# Tuning a minibinder against a methyl-accepting chemotaxis protein

The target is a methyl-accepting chemotaxis protein from Alphaproteobacteria.

Target sequence: MSRQELSASLQEISRELEGLRSEIEKVGTVAQQIDAIAKQTNLLALNATIEAARAGEAGKGFAVVAGEVKNLSGQTAAATAEISSVLQSLTKRTQHLGQLVEKAISSV

Starting binder: SNIEEEILEELKEIREEIEFQLALLALELVRIEAKNPKVKKIVAKNPEYQKLIEDIEDFFKNSPDDKEKALELAKRALEFLAKVREELEKNQ

Here is the predicted structure of the unmutated complex.
């Protein structure tokens, strides 16, 4: 591979790395939005349960639905937290690759 | 060069992991939306949507690390989410 071909390849890789950094940030934003939606959905379901309890036999229906709503919110929070942890790792890997590419470009 | 090849391979792996995480997010959004009462009415009318939700639950239970399966399900999930959004907007 010629120096001209290597330099062009490294510059293309540098542009792809900037795109990856942007995509990782967008994925993180989506994960935060999904977590917020899950919490909002849980609140709406709880409110509907409270209204149903006021209309009928209170307590029994509320306890069952509240338990199911709490489990969904917890599962979603755990899933999005795990995704956020992977995204932090990907950010560090992308940052390290960026440093290696910059060093390689400077050497051409 | 060996260094360039290593950089390209790492770039490919990062890209694949990003795609996998996006797929997982799409599947999780379907799980959340499936609990919405308005969405439940739409799903009740469509066996293909019912099957999708079942397949997603099976994926998380039995094969949560299967990237190819996650990507396949995510295509169906995104089509579902787009169709459900369109249907809900018509009823406003």
């Amino acid at each position: 591979m010629s120096r001209q071909e290597l330099s062009a390849s490294l510059q293309e890789i540098s542009r792809e790395l900037e795109g990856l950094r942007s995509e990782i940030e967008k994925v993180g934003t989506v994960a935060q939005q999904i977590d917020a939606i899950a919490k909002q959905t849980n609140l709406l379901a709880l409110n509907a349960t409270i209204e149903a309890a006021r209309a009928g036999e209170a307590g029994k229906g509320f306890a069952v639905v509240a338990g199911e709503v709490k489990n969904l919110s917890g599962q979603t929070a755990a899933a999005t937290a795990e995704i956020s942890s992977v995204l932090q790792s990907l950010t560090k890997r992308t940052q390290h690759l960026g440093q290696l590419v910059e060093k390689a470009i400077s050497s051409v | 060069s060996n260094i360039e090849e290593e950089i390209l391979e790492e770039l490919k792996e990062i890209r694949e992991e990003i795609e996998f995480q996006l797929a997982l997010l799409a599947l999780e959004l379907v799980r959340i939306e499936a609990k919405n009462p308005k969405v439940k009415k739409i799903v009740a009318k469509n066996p293909e949507y019912q099957k999708l939700i079942e397949d997603i639950e099976d994926f998380f239970k039995n094969s949560p690390d299967d990237k190819e399966k996650a990507l396949e399900l995510a295509k169906r999930a995104l089509e579902f989410l787009a169709k459900v959004r369109e249907e809900l907007e018509k009823n406003q």

All structures and binding effects here are computed estimates that experiments would need to confirm.

## 1. L25V

Leu25, in the binder's first helix, rests against the target's Val30, Ala31, Ile34 and Ile83. What is the expected outcome of L25V?

Binding is predicted to weaken. Valine loses Ala31, and binder Ile32 leaves the target's Ala38, although binder Ile18 gains the target's Leu20. The shorter, beta-branched side chain may suit this helical site less well.

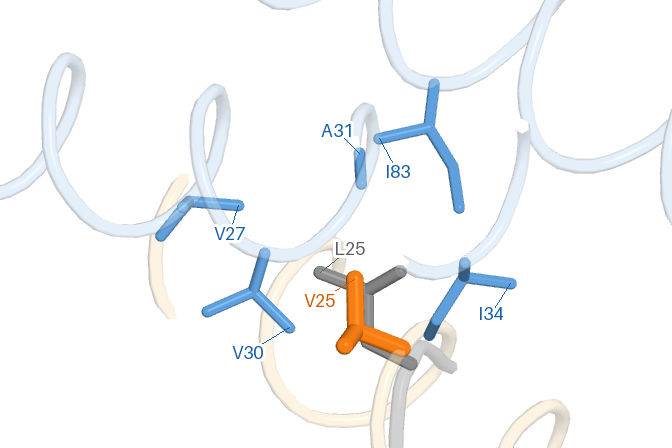
L25V beside target Val30, Ala31, Ile34 and Ile83, with the old side chain gray, the new one orange and target residues blue. Dashes in these pictures mark polar contacts in a single prediction; the text goes by what most predictions agree on, which may be fewer bonds.

## 2. L22F/I32F

Binder Leu22 touches the target's Val27, and binder Ile32 its Ala38. How does L22F/I32F affect binding?

Predicted binding suffers badly, and no reliable complex emerges. The rings may be too bulky, but either substitution could be responsible.

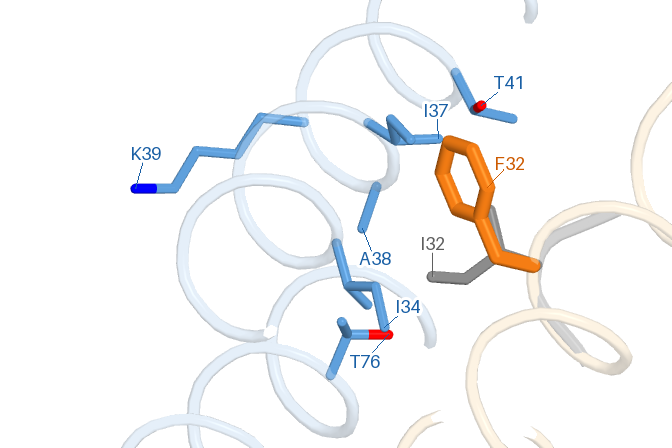
I32F overlaid on the parent's pose, near target Ile34, Ile37 and Ala38.

## 3. E4V/L25R

Binder Glu4 touches the target's Met1 and hydrogen-bonds to its Ser9, while binder Leu25 faces the hydrophobic patch around target Ile83. Is E4V/L25R a better binder than the parent sequence?

No, it is predicted to be far poorer, with no convincing placement. Burying arginine's charge is a plausible cost, though E4V may contribute.

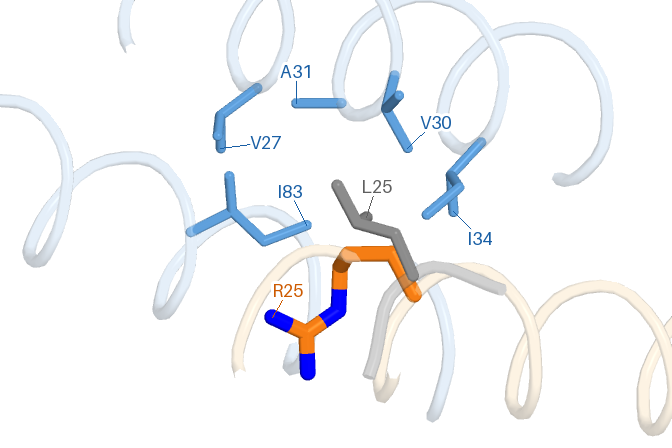
L25R beside target Val30, Ala31, Ile34 and Ile83.

## 4. E28S/I32A

Binder Glu28 hydrogen-bonds to the target's Thr76, and binder Ile32 meets its Ala38. Does E28S/I32A bind less well than the parent sequence?

Yes, much less well in the prediction, which leaves its position uncertain. Shrinking side chains a turn apart may remove too much contact surface.

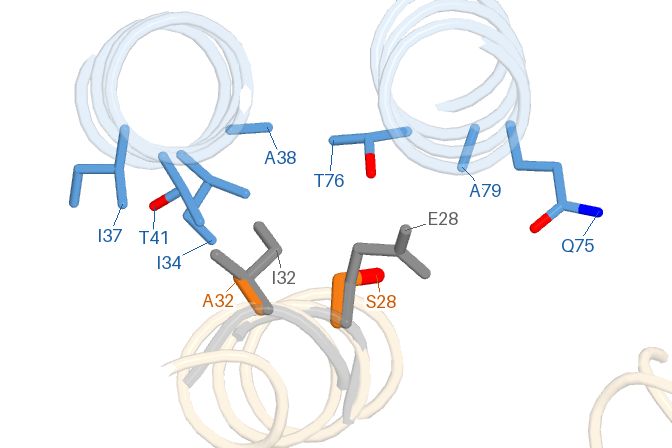
E28S/I32A overlaid on the parent's pose, near target Ala38, Thr76 and Ala79.

## 5. E4Y/I14F

Binder Glu4 meets the target's Met1 and Ser9, and binder Ile14 nestles against its Leu20, Leu90 and Arg93. Does E4Y/I14F improve predicted binding?

No, computed binding is far worse, without a dependable pose. Phenylalanine might crowd Ile14's site, but the tyrosine's effect cannot be separated out.

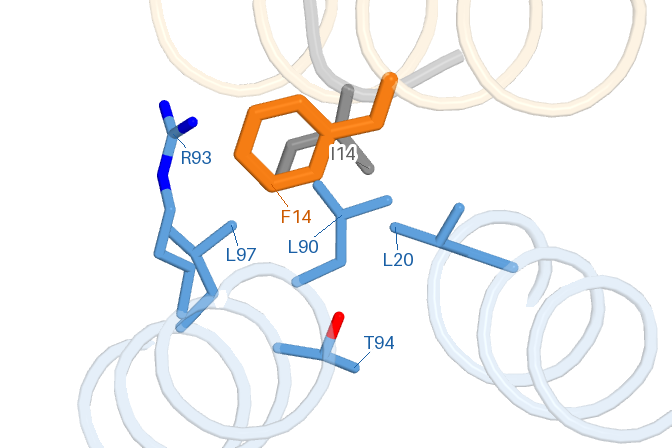
I14F beside target Leu20, Leu90 and Arg93.

## 6. L8F

Binder Leu8 leans on the target's Ile13. What should we expect from L8F?

Modelled binding diminishes. The ring touches Ile13 too and finds no new partner, so the contacts do not explain the decline.

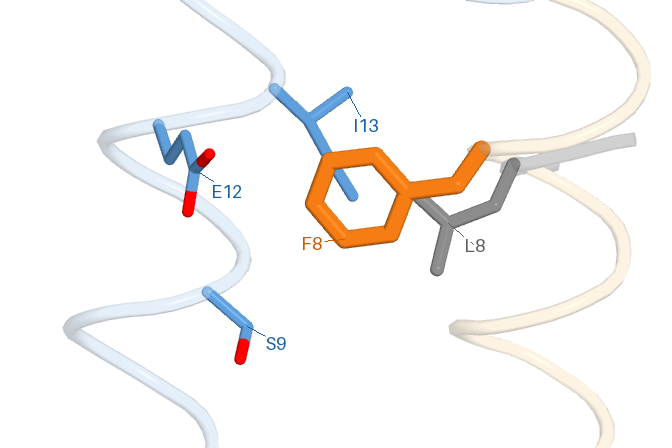
L8F beside target Ser9, Glu12 and Ile13.

## 7. I18F

Binder Ile18 touches the target's Ile24. What effect does I18F have?

A favourable one: predicted binding improves, and this mutant becomes the parent sequence. Phe18 spans the target's Leu20, Glu23, Ile24, Val27 and Leu87. Binder Gln21 shifts from target Ile83 to Leu87, while binder Leu11 and Leu25 lose target Leu20 and Val30, respectively. The ring likely fills a largely hydrophobic space that isoleucine leaves open.

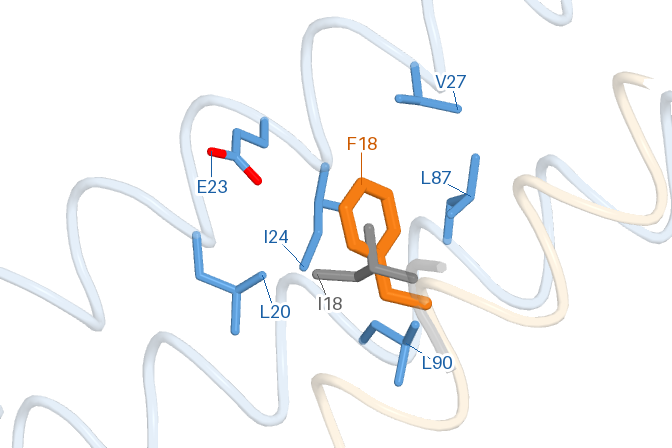
I18F among target Leu20, Glu23, Ile24, Val27 and Leu87.

## 8. E10R/L25R

Binder Glu10 forms a salt bridge with the target's Arg93 and touches its Leu97, while binder Leu25 contacts target Ile83. Is E10R/L25R the better binder?

No, it is expected to be much poorer, and no credible pose is found. One arginine may repel Arg93 while the other brings charge into a nonpolar patch; either could suffice.

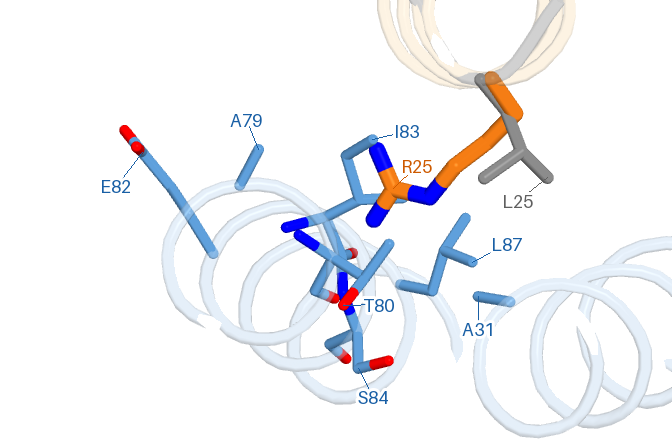
L25R overlaid on the parent's pose, near target Ala31, Thr80 and Ile83.

## 9. L25F/I32F

In the parent sequence, Leu25 touches the target's Ile83 and Ile32 its Thr76. Does L25F/I32F weaken predicted binding?

Yes, severely, according to a prediction that cannot settle on a complex. Crowding is plausible and would fit mutant 2, but neither ring is tested alone.

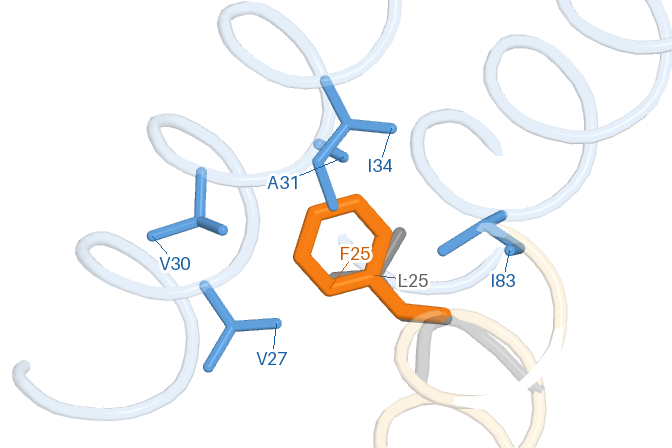
L25F overlaid on the parent's pose, near target Val30, Ile34 and Ile83.

## 10. E4L/K83E

Binder Glu4 touches the target's Leu6 and hydrogen-bonds to its Ser9. Lys83, in the binder's fourth helix, has no consistent target contact. Is binding better with E4L/K83E?

No, it is predicted to be about the same, so neither substitution is kept. Leu4 lies against the target's Met1 and Leu6, perhaps offsetting the lost hydrogen bond, and binder Glu83 likewise finds no lasting partner.

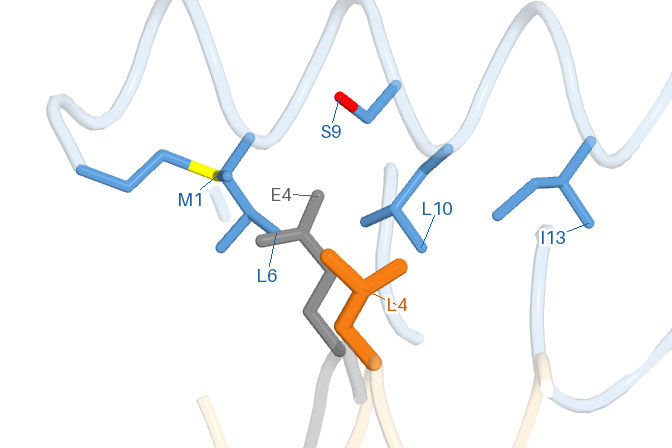
E4L beside target Met1, Leu6 and Ser9.

## 11. K35A

Binder Lys35 lies against the target's Leu72. What is the likely outcome of K35A?

Binding is predicted to improve, and the substitution is carried forward. Alanine only grazes Leu72, but binder Glu28 regains its hydrogen bond to target Thr76, and binder Arg31 forms one to target Gln75. Removing the long, charged side chain may let this end of the helix settle.

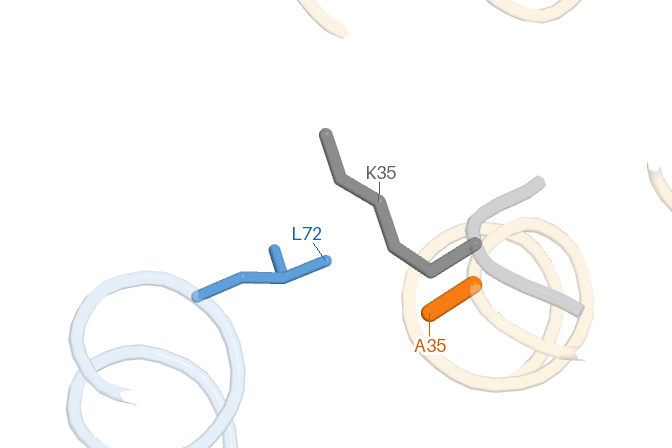
K35A beside target Leu72.

## 12. E10Q/L25F

Binder Glu10 pairs with the target's Arg93 and touches its Leu97, while binder Leu25 meets target Val30, Ala31, Ile34 and Ile83. How does E10Q/L25F change binding?

Very unfavourably, in a prediction that yields no trustworthy arrangement. Glutamine cannot form the salt bridge and phenylalanine may not fit, so the cause remains ambiguous.

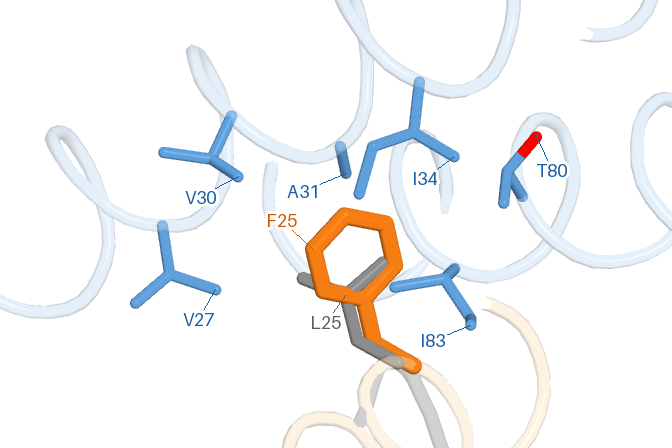
L25F overlaid on the parent's pose, near target Val30, Ala31, Ile34 and Ile83.

## 13. E4L/E28V

Binder Glu4 contacts the target's Leu6 and Ser9. Binder Glu28 hydrogen-bonds to target Thr76 and also touches Ala79 and Thr80. Does E4L/E28V outperform the parent sequence?

Yes, it is the better predicted binder, and both substitutions stay. Leu4 meets the target's Met1 and Leu6, while Val28 only brushes Glu28's former partners. Binder Ile14 and Leu25 lose target Leu20 and Ile34, respectively, so the contacts offer little explanation. Mutant 10's neutral result hints that E28V matters, but it is never isolated.

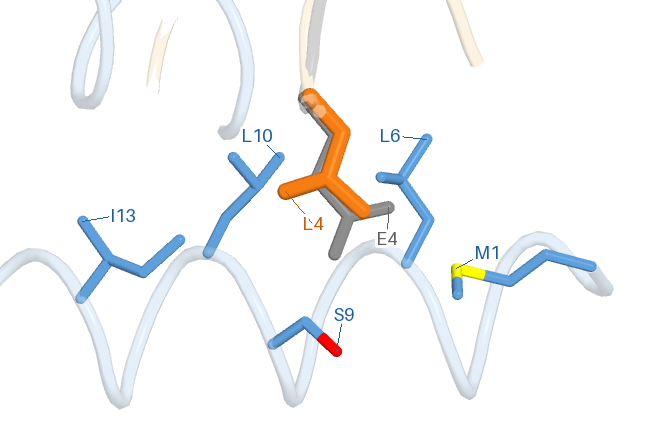
E4L beside target Met1, Leu6 and Ser9.

## 14. L25P

Binder Leu25 now rests on the target's Ile83. Does the L25P mutant bind less well?

Yes, computed binding falls. Proline keeps Ile83, and binder Phe18 gains target Leu90, but binder Leu22 loses target Val27. Lacking a backbone NH, proline probably disturbs the helix.

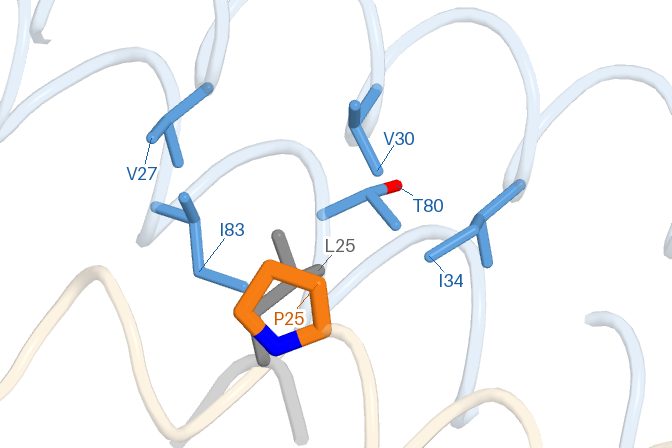
L25P beside target Val27, Val30 and Ile83.

## 15. L22K/L25N

Binder Leu22 touches the target's Val27, and binder Leu25 its Ile83. Is binding better with L22K/L25N?

Yes, it is predicted to be better, giving a new parent sequence. Lys22 keeps Val27, while Asn25 hydrogen-bonds to Val27's backbone and sits against target Val27, Ala31 and Ile83. Binder Ile14 regains target Leu20 and binder Val28 settles onto target Thr76, although binder Glu19 nears the like-charged target Glu23. A compact amide with a bonding partner may suit this nonpolar patch, but the credit belongs to the pair.

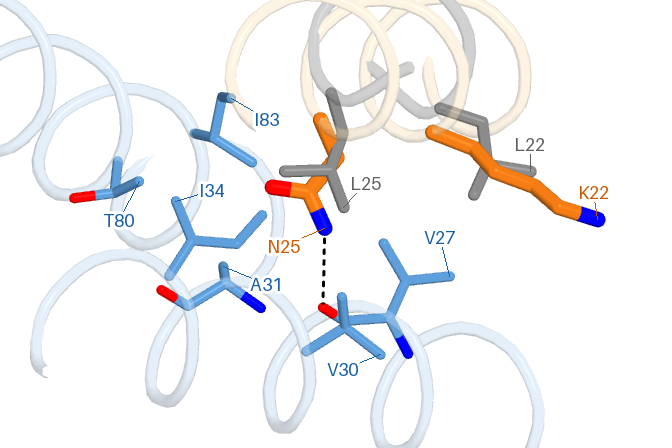
L22K/L25N beside target Val27, Ala31 and Ile83.

## 16. E10D/K22G

Binder Glu10 bridges to the target's Arg93 and touches its Leu97, and binder Lys22 rests on target Val27. What is expected of E10D/K22G?

Predicted binding is reduced. Asp10 keeps Leu97 but loses the salt bridge, and Gly22 hardly reaches Val27. Binder Phe18 loses target Leu87, and binder Asn25 trades packing against target Val27 for Ile34. Aspartate's shorter reach and glycine's flexibility could both contribute.

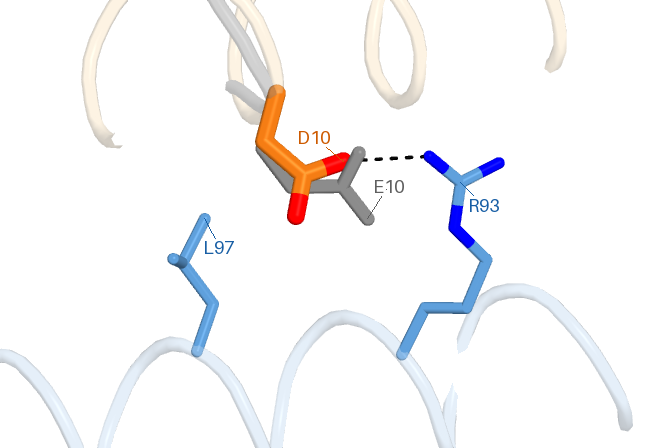
E10D beside target Arg93 and Leu97.

## 17. E17L

Binder Glu17 lies across the target's Val86 and Leu90. What does E17L do to binding?

Predicted binding is essentially unaltered, and the parent sequence stays. Leucine keeps only Leu90, so its greater hydrophobicity seems to add little.

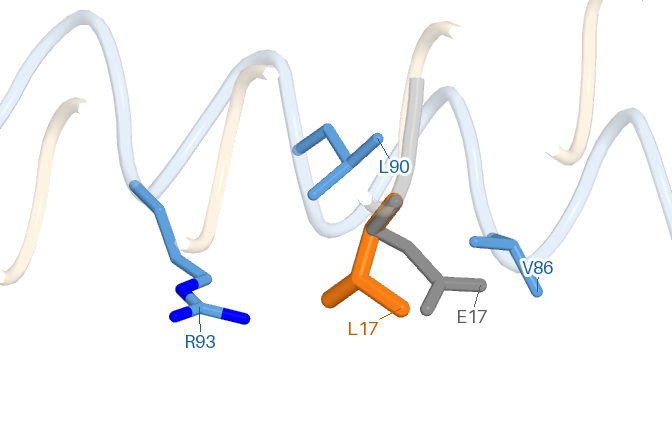
E17L beside target Val86, Leu90 and Arg93.

## 18. L24Y

Binder Leu24 touches the target's Ile83. Is L24Y a better binder than the parent sequence?

No, they are predicted to be on par, and leucine is retained. Tyrosine also touches Ile83, apparently fitting without gaining anything.

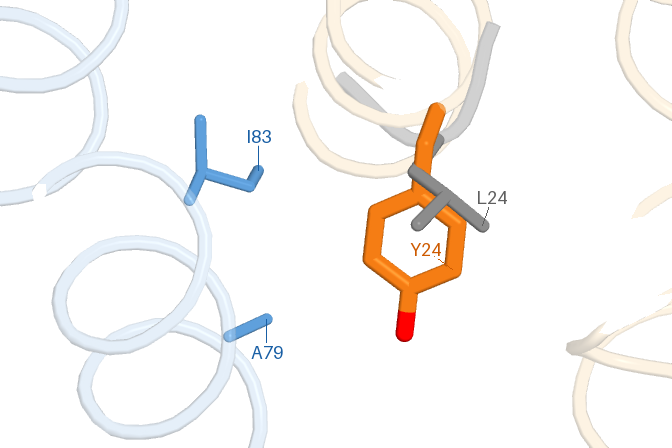
L24Y beside target Ala79 and Ile83.

## What this target wants

The best design is mutant 15, carrying E4L/I18F/L22K/L25N/E28V/K35A. It has a confidently modelled interface and far better predicted binding than the starting binder.

Final binder: SNILEEILEELKEIREEFEFQKALNALVLVRIEAANPKVKKIVAKNPEYQKLIEDIEDFFKNSPDDKEKALELAKRALEFLAKVREELEKNQ

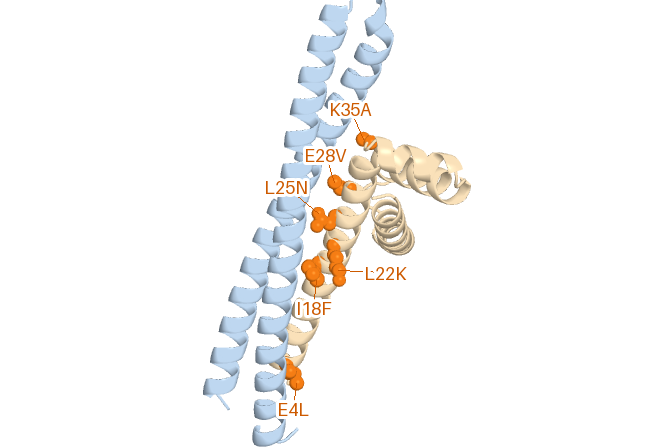
The final complex, with the target pale blue, the binder pale orange and the substituted side chains as orange spheres.

The predictions favour one long binder helix presenting mostly nonpolar side chains. Binder Ile7 and Leu8 cover the target's Ile13, binder Ile14 meets its Leu20 and Arg93, and binder Leu29 and Ile32 reach its Ile34 and Ile37. The clearest individual gains come from an aromatic ring at binder position 18, between target Leu20, Val27 and Leu87, and a small residue at binder position 35.

Polar groups are favoured where they have partners: binder Glu10 and Glu13 with target Arg93, binder Arg31 with target Gln75, and binder Asn25 with the backbone of target Val27. Asn25 is supported only together with Lys22, as Val28 is with Leu4. Binder positions 17 and 24 tolerate the substitutions tried.

The predictions argue against phenylalanine at binder position 8 and valine or proline at 25. Judging only from paired substitutions, they also discourage replacing Glu10, Ile14 or Ile32, putting arginine or phenylalanine at 25, and putting glycine or phenylalanine at 22.